The binder covers a largely helical, arginine-rich surface on its target, a HEPN domain-containing protein from Actinomycetes. This surface brings together a helix near the amino terminus, a second helix with the loop that follows it, and the end of the chain. All structures and outcomes described here are computed from a structural model, so they are plausible but untested by experiment.

Target sequence: MVLHVGAHALRRRRMQLRDSAGRVAEGGDAVTSCLLLFYAAECALKERVLIRKGLRDTSLLEPTHDLWKLAKDLGLPRRLGAALRGMQNCRTAGQPAVNVAIADLHQAWRYGVKLHVEDEKRARDLLDELITWCEQD

Starting binder sequence: PDWAALLALFLESMSEFLIEYGKKMTPEEIKKLFELIKLFIKTKNLKKVQKKVKKLAKTGKSEKERKIWRKLARWLKEVEWEYEDQQKAAQ

Backbone model:
């Protein structure tokens, strides 16, 4: 079963997820926080797509967790687009470090896989910046 | 016409709009927003409010102001769509 939602629902869920990500991070669970923030960014991008295309709900959108696919037609600033591409090369924590592609990133976080500290910070900052850009655009 | 349902959707949307954009608005713009809320309550006519917002989106003095009113115009369309969906579900 596929649920279809409007921009108002996406906007409200984005806000809930972002707030929850903040609380979870304060509680020390960085991986869960990143997962929640990823889904907040997904909601923000889907909201922007609905607005840009004049659509009432997600019924005409391809179901995807690929943030690049959602963002590609939104006219991201060049720096933000480049940073999003850089998220596709995140390294896992540990030895040896393994690269995680963007298609696997939300699954990695879902199963508790930690990223290298610098990549985690970069990913969090990027996700926050994407959400903020969607609000301003 | 389910006035209570439409009023609830409208007020929820306006409250959320103020939370998201209120700090980016001038006192004059916030005053205009409250005048639009009063107009809705007085006239019970979402279309009349939408018409005024579309005019503000064209006549605003800066691109920043015009953009805020374009955002509000979209949010009011979402209220209209959500109300329609609620009325369909009730039948």
């Amino acid at each position: 079963m596929v649920l279809h939602v409007g921009a108002h629902a996406l906007r409200r869920r984005r806000m809930q997820l972002r707030d929850s990500a903040g609380r979870v991070a304060e509680g020390g669970d960085a991986v869960t926080s990143c997962l929640l923030l990823f889904y907040a960014a997904e909601c923000a991008l889907k909201e922007r797509v609905l607005i840009r295309k004049g659509l009432r709900d997600t019924s005409l959108l391809e179901p995807t967790h690929d943030l690049w696919k959602l963002a590609k037609d939104l006219g991201l600033p060049r720096r933000l687009g480049a940073a999003l591409r850089g998220m596709q090369n995140c390294r896992t924590a540990g030895q040896p470090a393994v690269n995680v592609a963007i298609a696997d990133l939300h699954q990695a976080w879902r199963y508790g896989v930690k990223l290298h500290v610098e990549d985690e910070k970069r990913a969090r900052d990027l996700l926050d910046e994407l959400i903020t850009w969607c609000e301003q655009d | 016409p389910d006035w209570a349902a439409l009023l609830a959707l409208f007020l929820e949307s306006m409250s959320e709009f103020l939370i998201e954009y209120g700090k980016k608005m001038t006192p004059e713009e916030i005053k205009k927003l409250f005048e639009l809320i009063k107009l809705f309550i007085k006239t019970k006519n979402l279309k009349k409010v939408q018409k005024k917002v579309k005019k503000l989106a064209k006549t605003g003095k800066s691109e920043k102001e015009r953009k805020i009113w374009r955002k509000l115009a979209r949010w009011l369309k979402e209220v209209e769509w959500e109300y329609e969906d609620q009325q369909k579900a009730a039948q």

The binder meets the target with helix 1 and helix 4. Each candidate is made from the running best, initially the starting design, and compared with it. Changes are always to the binder.

The first candidate, Glu78Arg/Glu84Tyr, replaces two helix 4 glutamates that form salt bridges with target Arg11 and Arg56, respectively. It ranks worse, and the model cannot place it reliably on the target. Losing both acids and bringing a positive charge toward Arg11 is a likely cause, although the two changes cannot be separated.

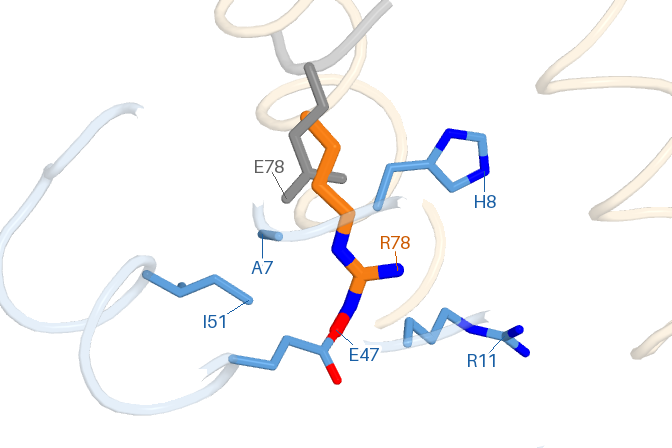
Glu78Arg is shown near target Ala7, His8 and Arg11, with the old side chain gray, the new one orange and target residues blue. Throughout, dashed lines are the polar contacts of just the one model drawn; the text goes by what most predictions agree on, which may be fewer bonds.

Ala8Lys alters a helix 1 residue that has no consistent contact with the target. The ranking is essentially unchanged, so the starting design stays. The candidate's placement is uncertain, which leaves any contacts of the lysine unknown.

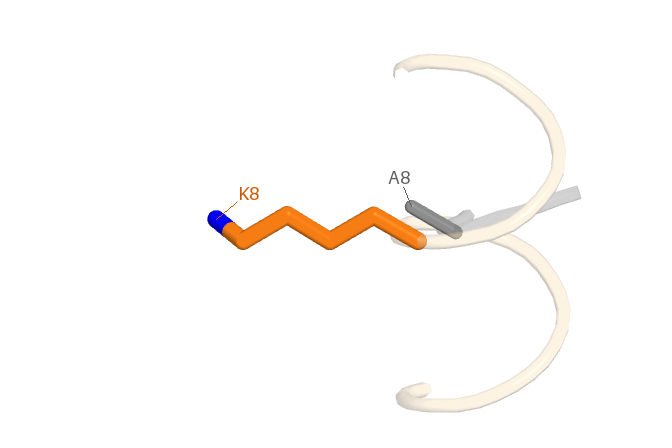
Ala8Lys is shown with no target residue near enough to draw.

In Lys67Arg/Trp81Arg, the original lysine hydrogen-bonds to the backbone of target Gln136, and the tryptophan lies against target Arg56. The pair is predicted to impair binding. No dependable complex emerges, but an arginine at position 81 might repel Arg56.

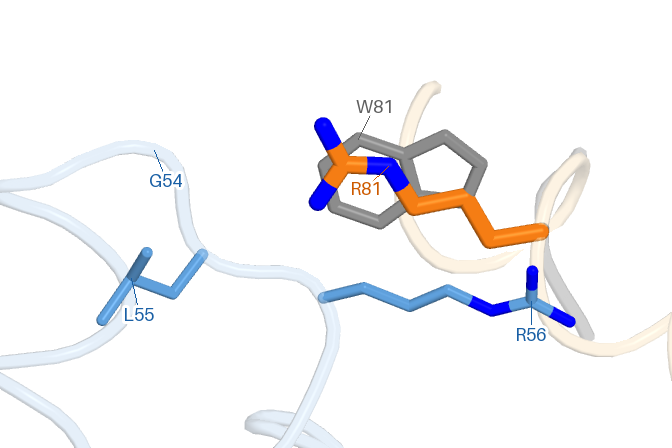
Trp81Arg appears beside target Gly54, Leu55 and Arg56.

Lys67Asp/Glu78Thr changes the same lysine, the partner of target Gln136, along with the glutamate paired with target Arg11. Predicted affinity is lower. The binding geometry is again unresolved, and the loss of either interaction could be responsible.

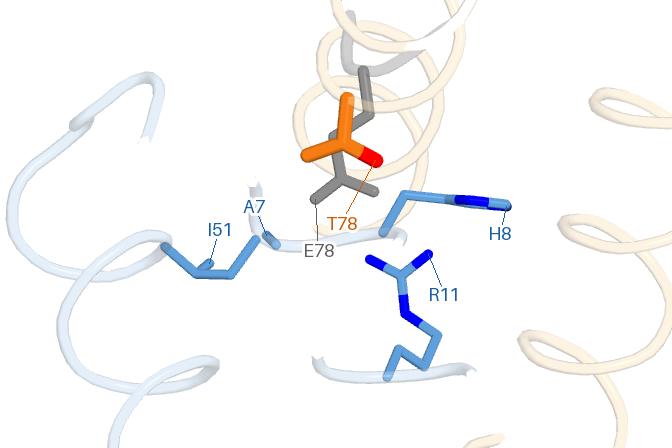
Glu78Thr is drawn with target Ala7, His8, Arg11 and Ile51.

Tyr21Lys replaces a helix 1 tyrosine that hydrogen-bonds to the backbone of target Glu135. This candidate ranks better and becomes the running best. Lysine keeps the hydrogen bond, and its positive charge probably suits the acidic end of the target chain. Elsewhere, binder Glu12 and Glu16 settle against target Arg12 and Met15, while binder Lys71 loses both its proximity to target Arg48 and a hydrogen bond to target Asp137.

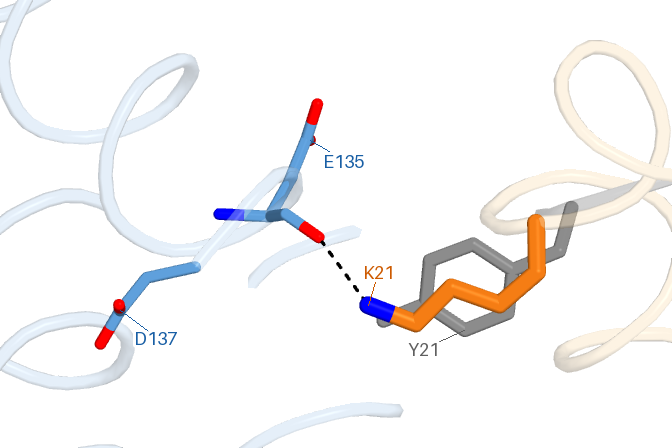
Tyr21Lys is shown with target Glu135 and Asp137.

Next comes Glu16Asn/Trp75Asp. On helix 1, Glu16 hydrogen-bonds to target His8 and touches Met15; on helix 4, Trp75 rests against target Arg11. The candidate is far inferior by the score and has no trustworthy placement. Both replacements are shorter and polar, so they may cover Met15 and the hydrocarbon stem of Arg11 poorly.

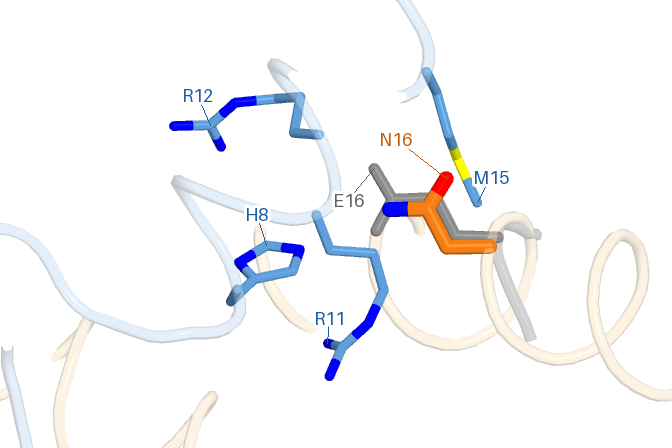
Glu16Asn, laid onto the earlier design's pose, is shown with target His8, Arg11, Arg12 and Met15.

Trp75Tyr/Asp85Ser alters the ring against target Arg11 and a helix 4 aspartate that forms a salt bridge with target Arg56. Predicted affinity is about the same, and neither change is kept. Tyr75 both lies against Arg11 and hydrogen-bonds to it, while Ser85 hydrogen-bonds to Arg56. Binder Glu16 trades its contact with target Met15 for a salt bridge to Arg11, so gains and losses may cancel.

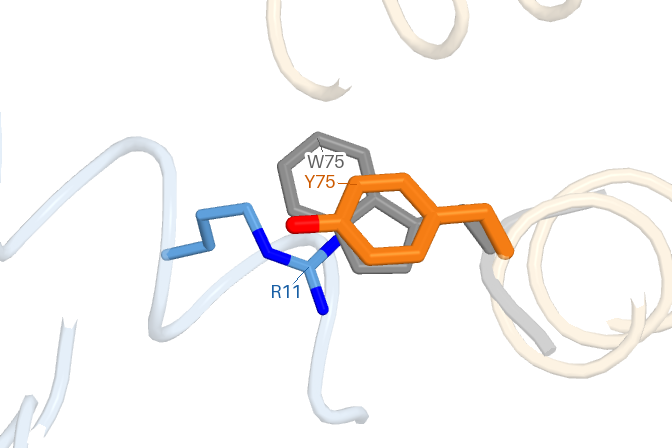
Trp75Tyr appears next to target Arg11.

Glu16Val/Trp75Tyr replaces the glutamate that contacts target His8 and Met15, together with the tryptophan on target Arg11. It is predicted to bind far more tightly, and both changes join Lys21 in the running best. Val16 nestles against Arg11 and Met15, and Tyr75 again adds a hydrogen bond to its contact with Arg11. A nonpolar side chain plausibly suits this patch better than a partly buried acid. Since the preceding candidate also carries Tyr75 and gains nothing, valine is the likelier contributor, though neither change is tested alone.

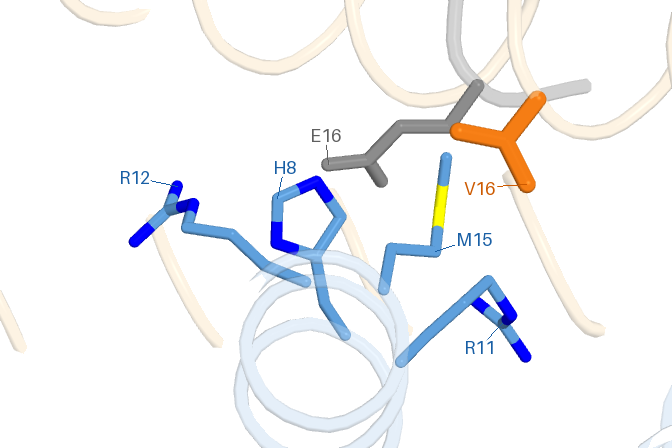
Glu16Val is drawn among target His8, Arg11, Arg12 and Met15.

Val16Met/Trp81Glu exchanges the valine on target Arg11 and Met15 and the tryptophan on target Arg56. The ranking hardly moves, and the running best stands. Met16 keeps the valine's contacts and also reaches target His8 and Arg12, while Glu81 still lies against Arg56. Position 16 seems to have room for a larger nonpolar residue, although one change could be masking the other.

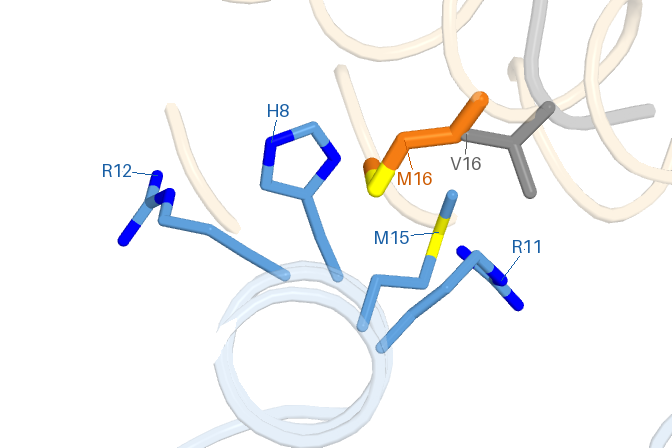
Val16Met is shown with target His8, Arg11, Arg12 and Met15.

In Lys24Arg/Glu78Arg, the helix 1 lysine hydrogen-bonds to the backbone of target Gln136, and the glutamate touches target Ala7 while pairing with Arg11. Predicted affinity is far lower, and the model finds no convincing arrangement. Repulsion between binder Arg78 and target Arg11 is again a reasonable suspect.

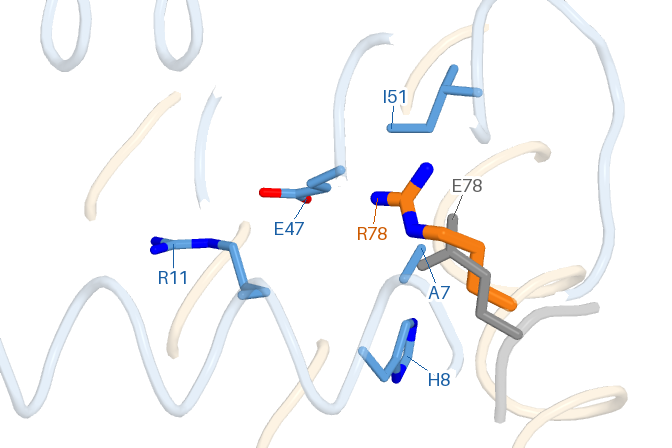
Glu78Arg appears with target Ala7, His8, Arg11, Glu47 and Ile51.

Lys71Ala/Asp85Glu involves two helix 4 residues. In the running best, Lys71 once more hydrogen-bonds to the backbone of target Asp137, and Asp85 pairs with target Arg56. This candidate is predicted to bind more weakly. Glu85 preserves the salt bridge, whereas Ala71 makes no lasting contact, which points to the missing hydrogen bond without proving it the cause.

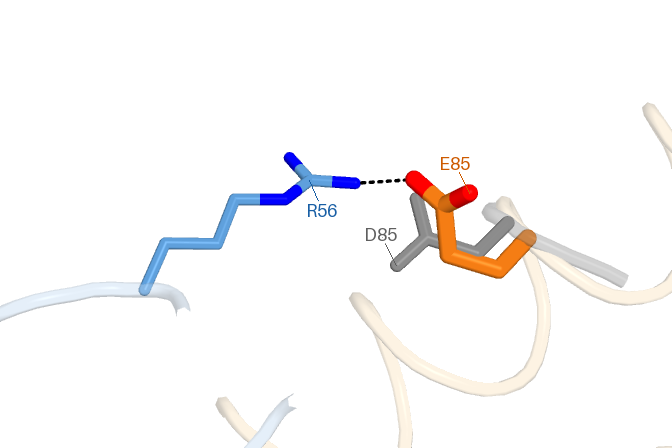
Asp85Glu is drawn beside target Arg56.

Leu9Phe enlarges a helix 1 residue that only grazes target His8 and Arg12. It ranks far worse. The phenylalanine has no persistent contact with the target, and binder Glu82 gains contacts with target His8. These differences do not explain so large a drop.

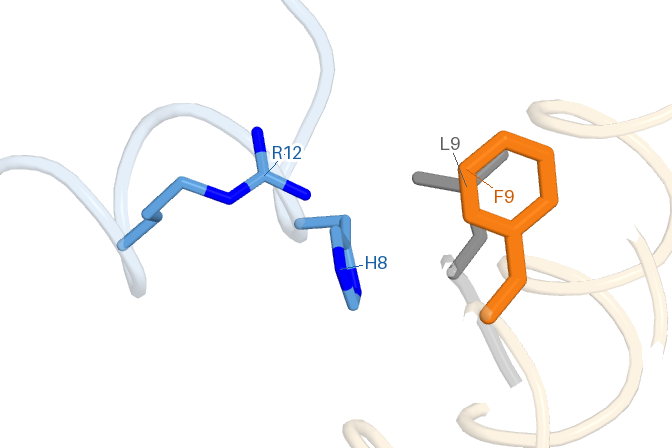
Leu9Phe is shown near target His8 and Arg12.

Val16Asp/Ile68Leu changes the valine against target Arg11 and Met15, plus a helix 4 isoleucine with no regular target contact. The pair is predicted to impair binding greatly. Asp16 retains both contacts and even forms a salt bridge with target Arg12, while Leu68 stays out of the interface. Stripping water from an acid beside Met15 may cost more than the bridge returns, although an effect of Leu68 on the binder's fold cannot be excluded.

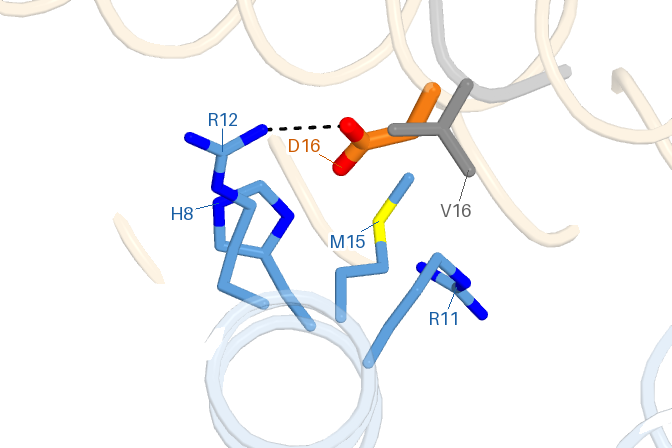
Val16Asp appears among target His8, Arg11, Arg12 and Met15.

Glu20Tyr replaces a helix 1 glutamate that pairs with target Arg14 but also sits against the like-charged target Glu135. The result is far inferior by the score. Tyr20 still touches Glu135, but the salt bridge is gone, suggesting that attraction to Arg14 outweighs the nearby repulsion.

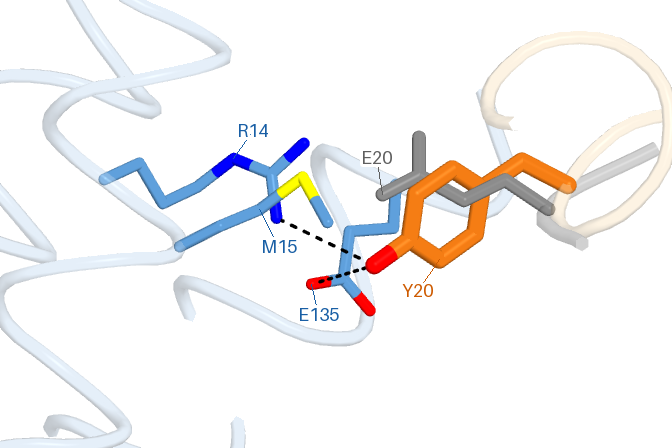
Glu20Tyr is drawn with target Arg14, Met15 and Glu135.

Ile19Lys/Asp85Ser alters a helix 1 isoleucine without a stable target contact and the aspartate paired with target Arg56. Predicted affinity is higher, and both changes enter the running best. Lys19 only brushes target Met15, Ser85 scarcely reaches Arg56, and binder Glu82 now rests against target His8. The contacts offer no clear explanation, and neither change can be credited alone.

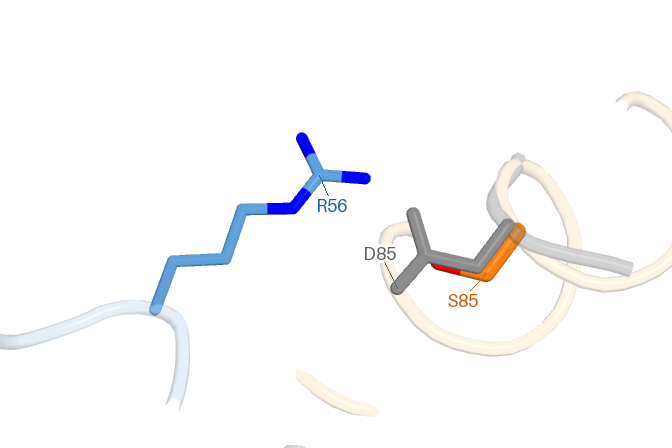
Asp85Ser is shown next to target Arg56.

Glu78Gln puts an amide in place of the acid that touches target Ala7 and pairs with Arg11. The candidate ranks far worse and cannot be positioned with confidence. Because glutamine is nearly the same size as glutamate, this single change strongly suggests that the negative charge is what matters here.

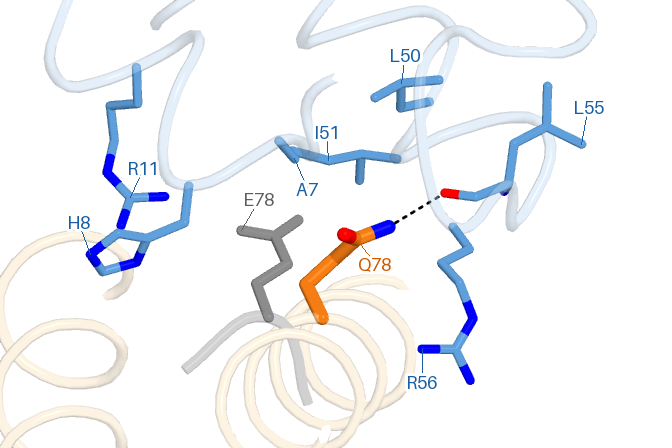
Glu78Gln appears with nearby target residues, including Ala7, His8, Arg11 and Ile51.

The best design overall carries Glu16Val/Ile19Lys/Tyr21Lys/Trp75Tyr/Asp85Ser. It ranks far better than the starting design, and its interface is predicted with confidence.

Final binder sequence: PDWAALLALFLESMSVFLKEKGKKMTPEEIKKLFELIKLFIKTKNLKKVQKKVKKLAKTGKSEKERKIWRKLARYLKEVEWEYESQQKAAQ

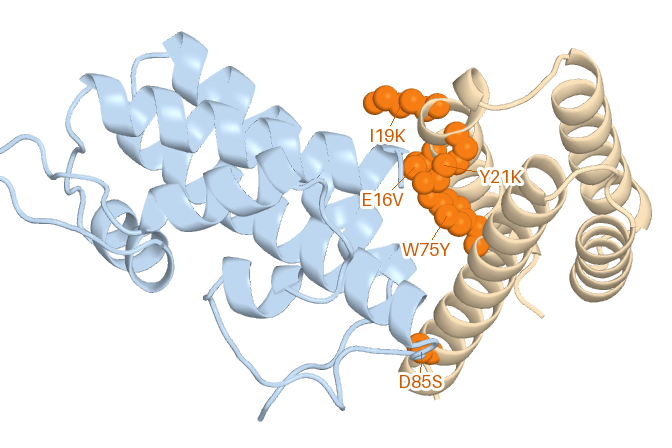
The whole final complex shows the target in pale blue and the binder in pale orange, with side chains that differ from the start as orange spheres.

The predictions favor a binder that surrounds target Arg11 with an acid at position 78, an aromatic ring at 75 and a nonpolar side chain at 16, which also covers target Met15. Tyrosine at 75 offers a hydrogen bond as well. They also favor glutamate at binder position 20, paired with target Arg14, and in the best design binder lysines 21, 24 and 71 hold the backbone at the target's carboxyl terminus. Binder Glu12 pairs with target Arg12, and binder Trp81 and Glu84 engage target Arg56, though no candidate isolates their contributions.

The clearest things to avoid are losing the acid at binder position 78, tyrosine at 20 and phenylalanine at 9. Paired changes also argue against polar or acidic residues at 16. Even on this arginine-rich surface, the predictions do not call for every possible salt bridge, since the best design does without one at positions 16 and 85.